Designing a nanobody against a DapH/DapD/GlmU-related protein

A phenylalanine, the only aromatic residue at this binding site, sits in a loop among small polar, aliphatic and acidic side chains. It belongs to our target, a bacterial DapH/DapD/GlmU-related protein, possibly just one domain of it. All structures and binding effects here are inferred by computation, not observed.

Target: MDLRLEVLKSEAAVLIGDNVKINDYCHIGAITTISIFDNCLIGSRVTIVDHEHGVYVDAVGSNLSHPDTPPDSRELKGSPITIESNSWLGEGVVVLSGVTIGEGSIIGANAVVTHSIPKYSIAVGVPAKVIKKFNFTSNTWEKT

Starting nanobody: EVQLVESGGGLVQAGGSLRLSCVASGIDIEDNPLAWYRQPPGNERDWVATIHRSLTGYADSVKGRFTVSRDNAKNTLYLQMNSLEPEDTATYYCWDYLSRIWGQGTLVTVSS

Numbering runs sequentially along each chain, without an antibody scheme. Every mutation is in the binder, and each mutant is made from and compared with the current lead, initially the starting nanobody.

Problem. Binder G57 in CDR2 only grazes target L15, and binder R100 in CDR3 lies near the like charge of target K9. What do G57K and R100K do together?

Solution. Predicted affinity increases, and this mutant becomes the current lead. K57 rests against target L15, while K100 hydrogen-bonds to the backbone of target G78. Added packing or relief of repulsion could be responsible, but neither mutation is tested alone.

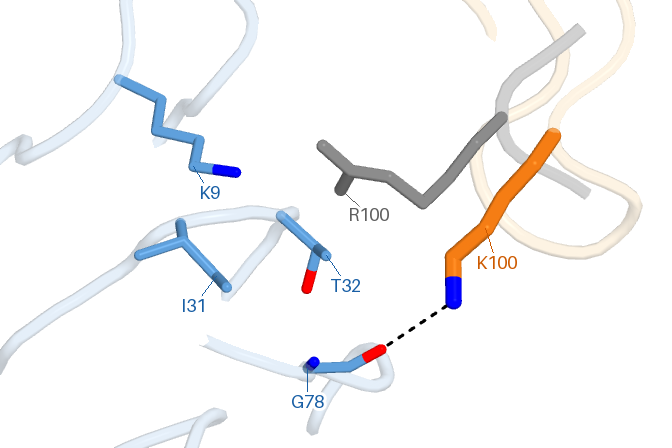
R100K near target K9 and G78, with the old side chain gray, the new one orange and target residues blue. Only one of the repeated predictions is pictured each time, with dashes for its possible hydrogen bonds; the description keeps to bonds found in a majority of the models.

Problem. Binder L55 in CDR2 contacts target L15, I16 and F37, and binder L98 in CDR3 contacts target P80. How do L55R and L98V fare?

Solution. Predicted binding is far weaker, so the current lead stays. No reliable bound arrangement emerges. A charged arginine plausibly suits that hydrophobic patch poorly, though the two mutations are not separated here.

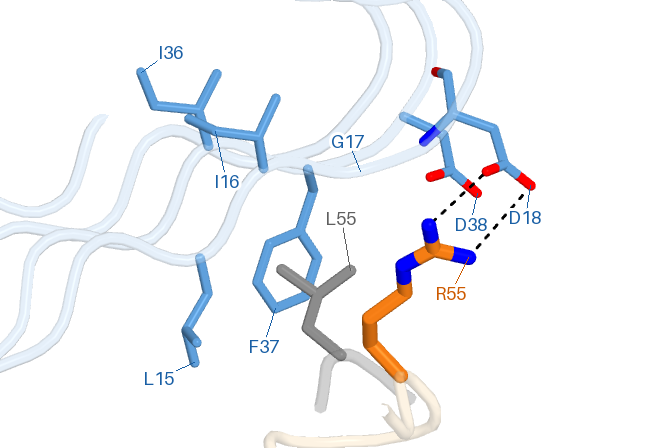
L55R beside target L15, I16 and F37.

Problem. Binder R53 in CDR2 lies against target F37 and forms a salt bridge with target E84; binder L55 covers target L15, I16 and F37. What follows from R53F with L55F?

Solution. The mutant is expected to be a much weaker binder and is dropped. Its placement is uncertain. Phenylalanine cannot form the salt bridge, and two rings may crowd target F37.

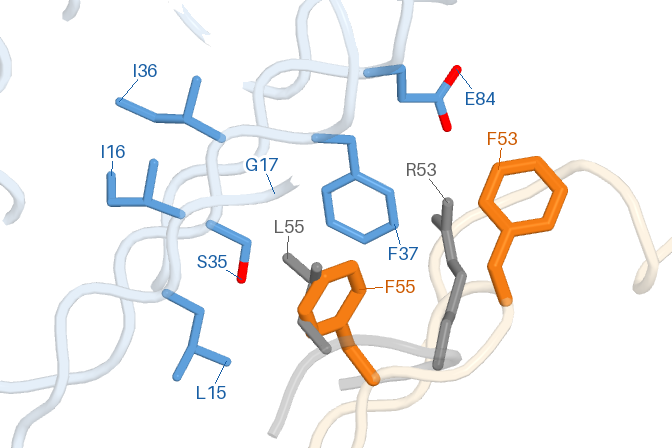
R53F and L55F around target L15, F37 and E84.

Problem. Binder L98 leans on target P80. What does L98F alone change?

Solution. Predicted affinity is about the same, and the current lead keeps its leucine. F98 touches the same proline and finds no further partner, so the extra bulk seems to add little.

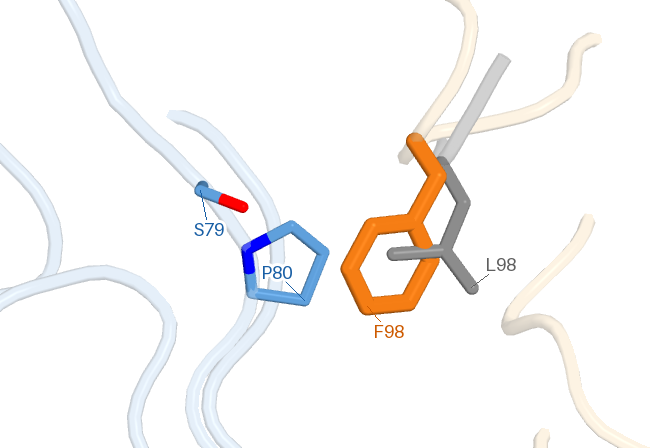
L98F next to target S79 and P80.

Problem. Binder P33 in CDR1 meets target T33 and P80, and binder L98 shares that proline. Where do P33Y and L98M take us?

Solution. Predicted affinity decreases sharply, and neither is kept. Both new residues preserve the old contacts, and Y33 adds a hydrogen bond to target T82. However, binder H52 loses its packing against target S35, and binder L55 trades target I16 for S35. The tyrosine may displace CDR2, but the contacts do not clearly explain so large a loss.

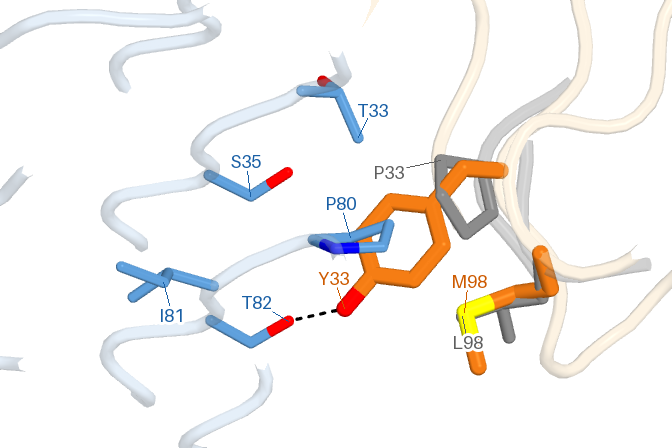
P33Y and L98M near target T33, P80 and T82.

Problem. Binder S54 in CDR2 brushes target F37. Binder Y97 in CDR3 contacts target E11, T32 and T33 and hydrogen-bonds to the E11 backbone. What is the effect of S54D with Y97L?

Solution. The pair is predicted to diminish binding and is set aside. D54 remains marginal, while L97 touches target T32 and P80 without a hydrogen bond. Binder framework residue W47 gains target E11, and binder K57 gains target A12 and A13, but binder P33, Y37 and T50 each lose a contact. Leucine's inability to replace the polar interaction may contribute.

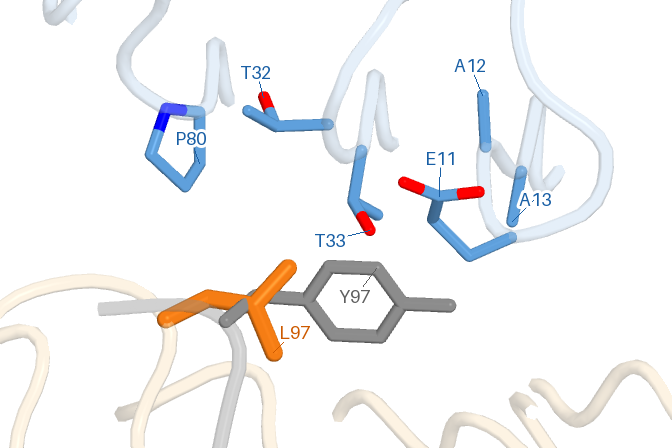
Y97L among target E11, T32, T33 and P80.

Problem. Binder T50 in CDR2 sits against target A13 and L15, and binder Y97 spans target E11, T32 and T33. What happens with T50V and Y97E?

Solution. Predicted affinity is higher, and both mutations enter the current lead. V50 only skims target A13 and T33. E97 hydrogen-bonds to the backbone and side chain of target T33 and touches P80. Binder W47 reaches target E11, while binder Y37 loses its bond to that residue's backbone. Binder K57 leaves target L15 for A13 and a backbone bond to A12. Similar shifts accompany the previous mutant, so the carboxylate's hydrogen bonds are the likelier advantage, although V50 may contribute.

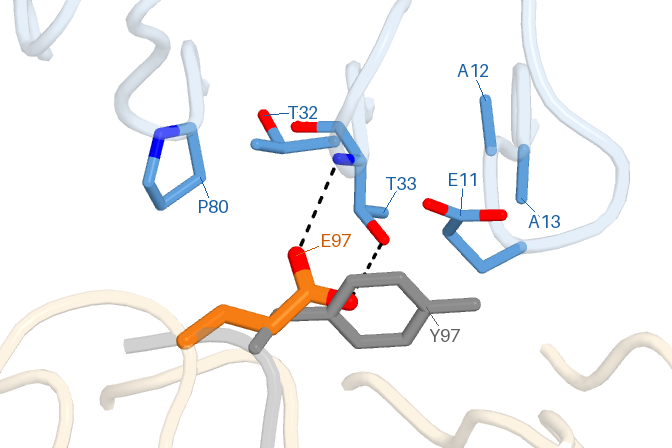
Y97E among target E11, T32, T33 and P80.

Problem. Binder E97 hydrogen-bonds to target T33, and both it and binder L98 touch target P80. How does E97T with L98W compare?

Solution. Predicted binding is weaker, leaving the current lead unchanged. W98 spreads over target S79, P80 and G98, but T97 retains only P80, and binder K57 loses its bond to target A12. Threonine is probably too short to bond to target T33, and the broader packing apparently does not compensate.

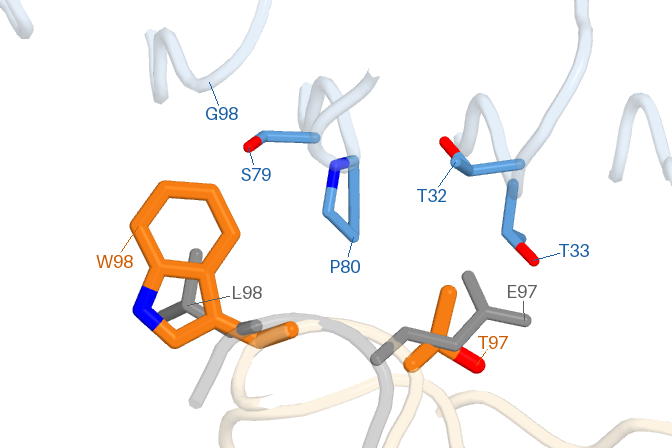
E97T and L98W near target T33, S79, P80 and G98.

Problem. Binder P33 rests on target T33 and P80, while binder R53 engages target F37 and E84. What comes of P33Y with R53K?

Solution. Predicted affinity is far lower, and the mutant is discarded. It has no dependable binding position. Lysine keeps the charge but lacks arginine's flat guanidinium group; P33Y has also accompanied a large loss before, so either could be responsible.

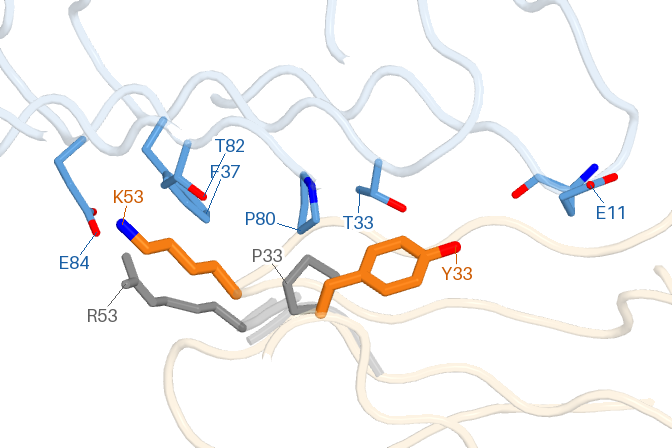
P33Y and R53K, laid onto the current lead's pose, near target T33, F37, P80 and E84.

Problem. Binder V50 lightly contacts target A13 and T33, and binder R53 meets target F37 and E84. What about V50G with R53K?

Solution. This is expected to be a far weaker binder, and it goes no further. K53 keeps both the packing and the salt bridge, while G50 makes no lasting contact. Binder P33 loses target P80, binder K57 loses its bond to target A12, and framework contacts rearrange. Glycine may remove support beneath the interface, or lysine may be an inadequate substitute despite its contacts.

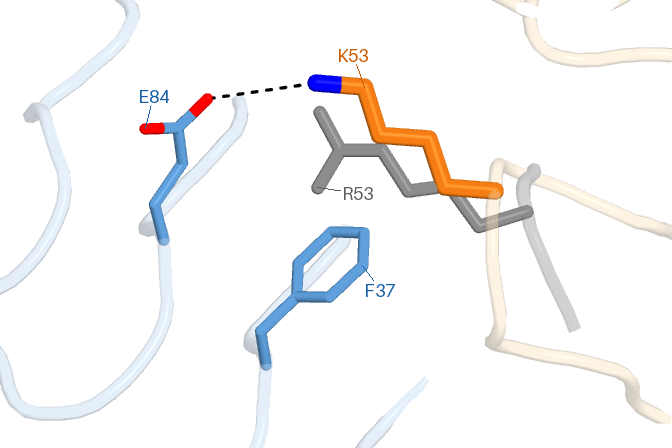
R53K beside target F37 and E84.

Problem. Binder R53 again starts against target F37, paired with target E84. What does R53T do by itself?

Solution. It is predicted to diminish binding greatly, so arginine stays. The complex cannot be modelled with confidence. This time the loss belongs to one mutation: short, neutral threonine presumably can neither cover the ring nor pair with the acid.

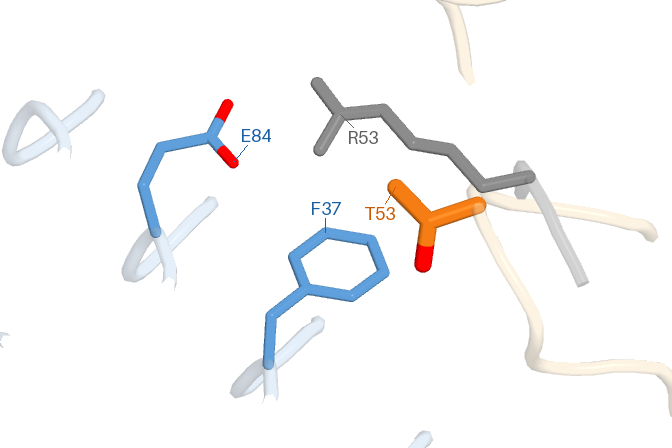
R53T, laid onto the current lead's pose, near target F37 and E84.

Problem. Binder L55 now contacts target L15, I16, G17 and F37. Binder K57 touches target A13 and bonds to the A12 backbone. How do L55F and K57Y perform?

Solution. Predicted affinity decreases steeply, and the current lead stands. No trustworthy complex results. The rigid phenylalanine may fit the patch poorly, or tyrosine may forfeit the lysine's hydrogen bond.

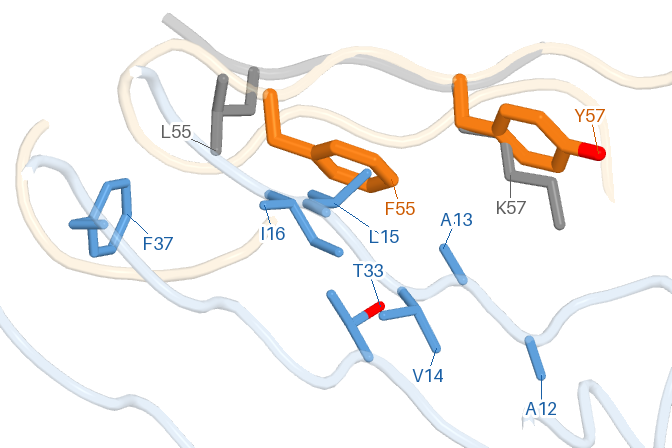
L55F and K57Y, laid onto the current lead's pose, near target A12, A13, L15 and F37.

Problem. Binder P33 adjoins target T33 and P80, and binder R53 bridges target F37 and E84. What results from P33V with R53F?

Solution. Predicted binding is much weaker, and both are rejected. The docking is again uncertain. Losing the salt bridge could suffice, so we learn little about valine itself.

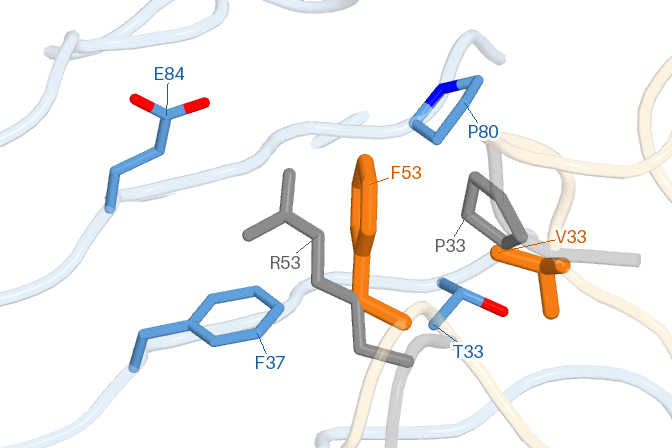
P33V and R53F near target T33, F37, P80 and E84.

Problem. Binder R53 and L55 both touch target F37, with R53 also reaching target E84 and L55 target L15, I16 and G17. What do R53K and L55G bring?

Solution. Predicted affinity is much lower, and the pair is not retained. No convincing placement appears. Glycine removes the hydrophobic side chain and may loosen the loop, though lysine could share the blame.

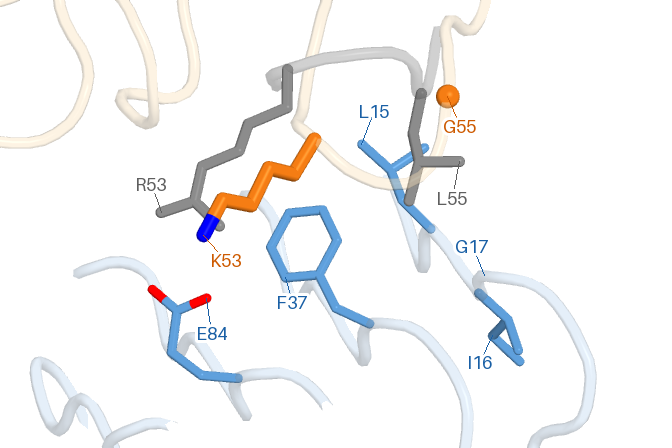
R53K and L55G, laid onto the current lead's pose, near target L15, I16, F37 and E84.

Problem. Binder L98 still lies against target P80. What does L98V do alone?

Solution. It is predicted to boost binding and joins the current lead. V98 touches the same proline, so the contacts do not explain the gain; a compact, less flexible side chain may fit more easily. In hindsight, L55R probably drives the earlier loss when paired with L98V, although that mutant has a different background.

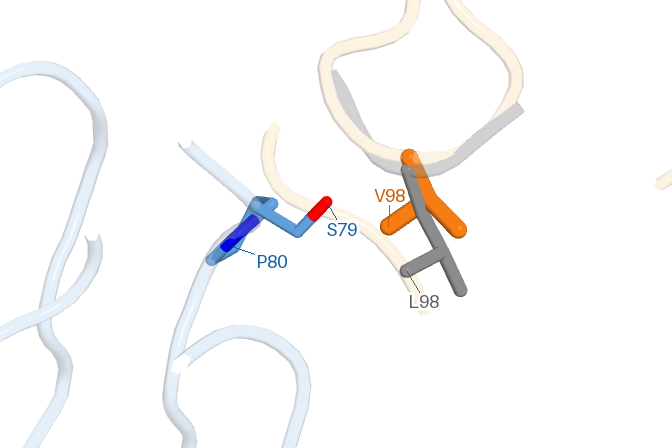
L98V next to target S79 and P80.

This mutant is the best overall, carrying T50V, G57K, Y97E, L98V and R100K. Its interface is modelled with confidence, and its predicted affinity is far higher than that of the start.

Final nanobody: EVQLVESGGGLVQAGGSLRLSCVASGIDIEDNPLAWYRQPPGNERDWVAVIHRSLTKYADSVKGRFTVSRDNAKNTLYLQMNSLEPEDTATYYCWDEVSKIWGQGTLVTVSS

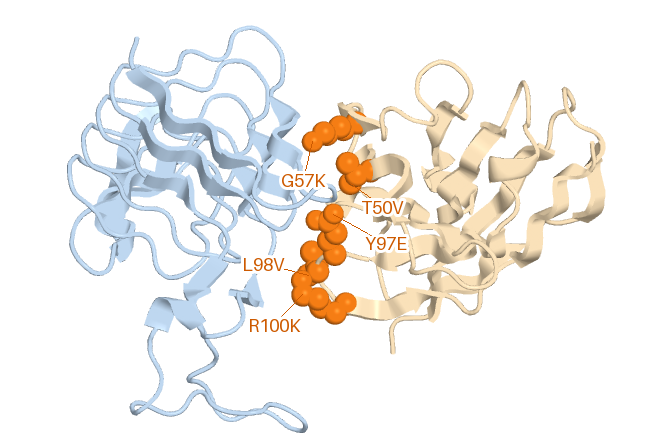
The final complex, with the target pale blue, the binder pale orange and side chains that differ from the start as orange spheres.

What does this target want? The predictions favor an arginine at binder position 53, covering target F37 and pairing with E84, and a leucine at binder position 55 on the patch around target L15, I16 and F37. Between them in the modelled interface, binder H52 hydrogen-bonds to target S35, and farther away framework Y37 and W47 contact target E11; these three are untested.

Around target T33 and P80, the predictions favor proline at binder position 33, a hydrogen-bond acceptor with glutamate's reach at 97, and compact valine at 98. Binder K57 and K100 bond to the backbone of target A12 and G78, respectively; like binder V50, they are supported only in combination.

The predictions argue against replacing binder R53, L55 or P33, since every mutant that does so has far weaker predicted binding, although only R53T is isolated. They also give no reason to add aromatic bulk at binder position 98.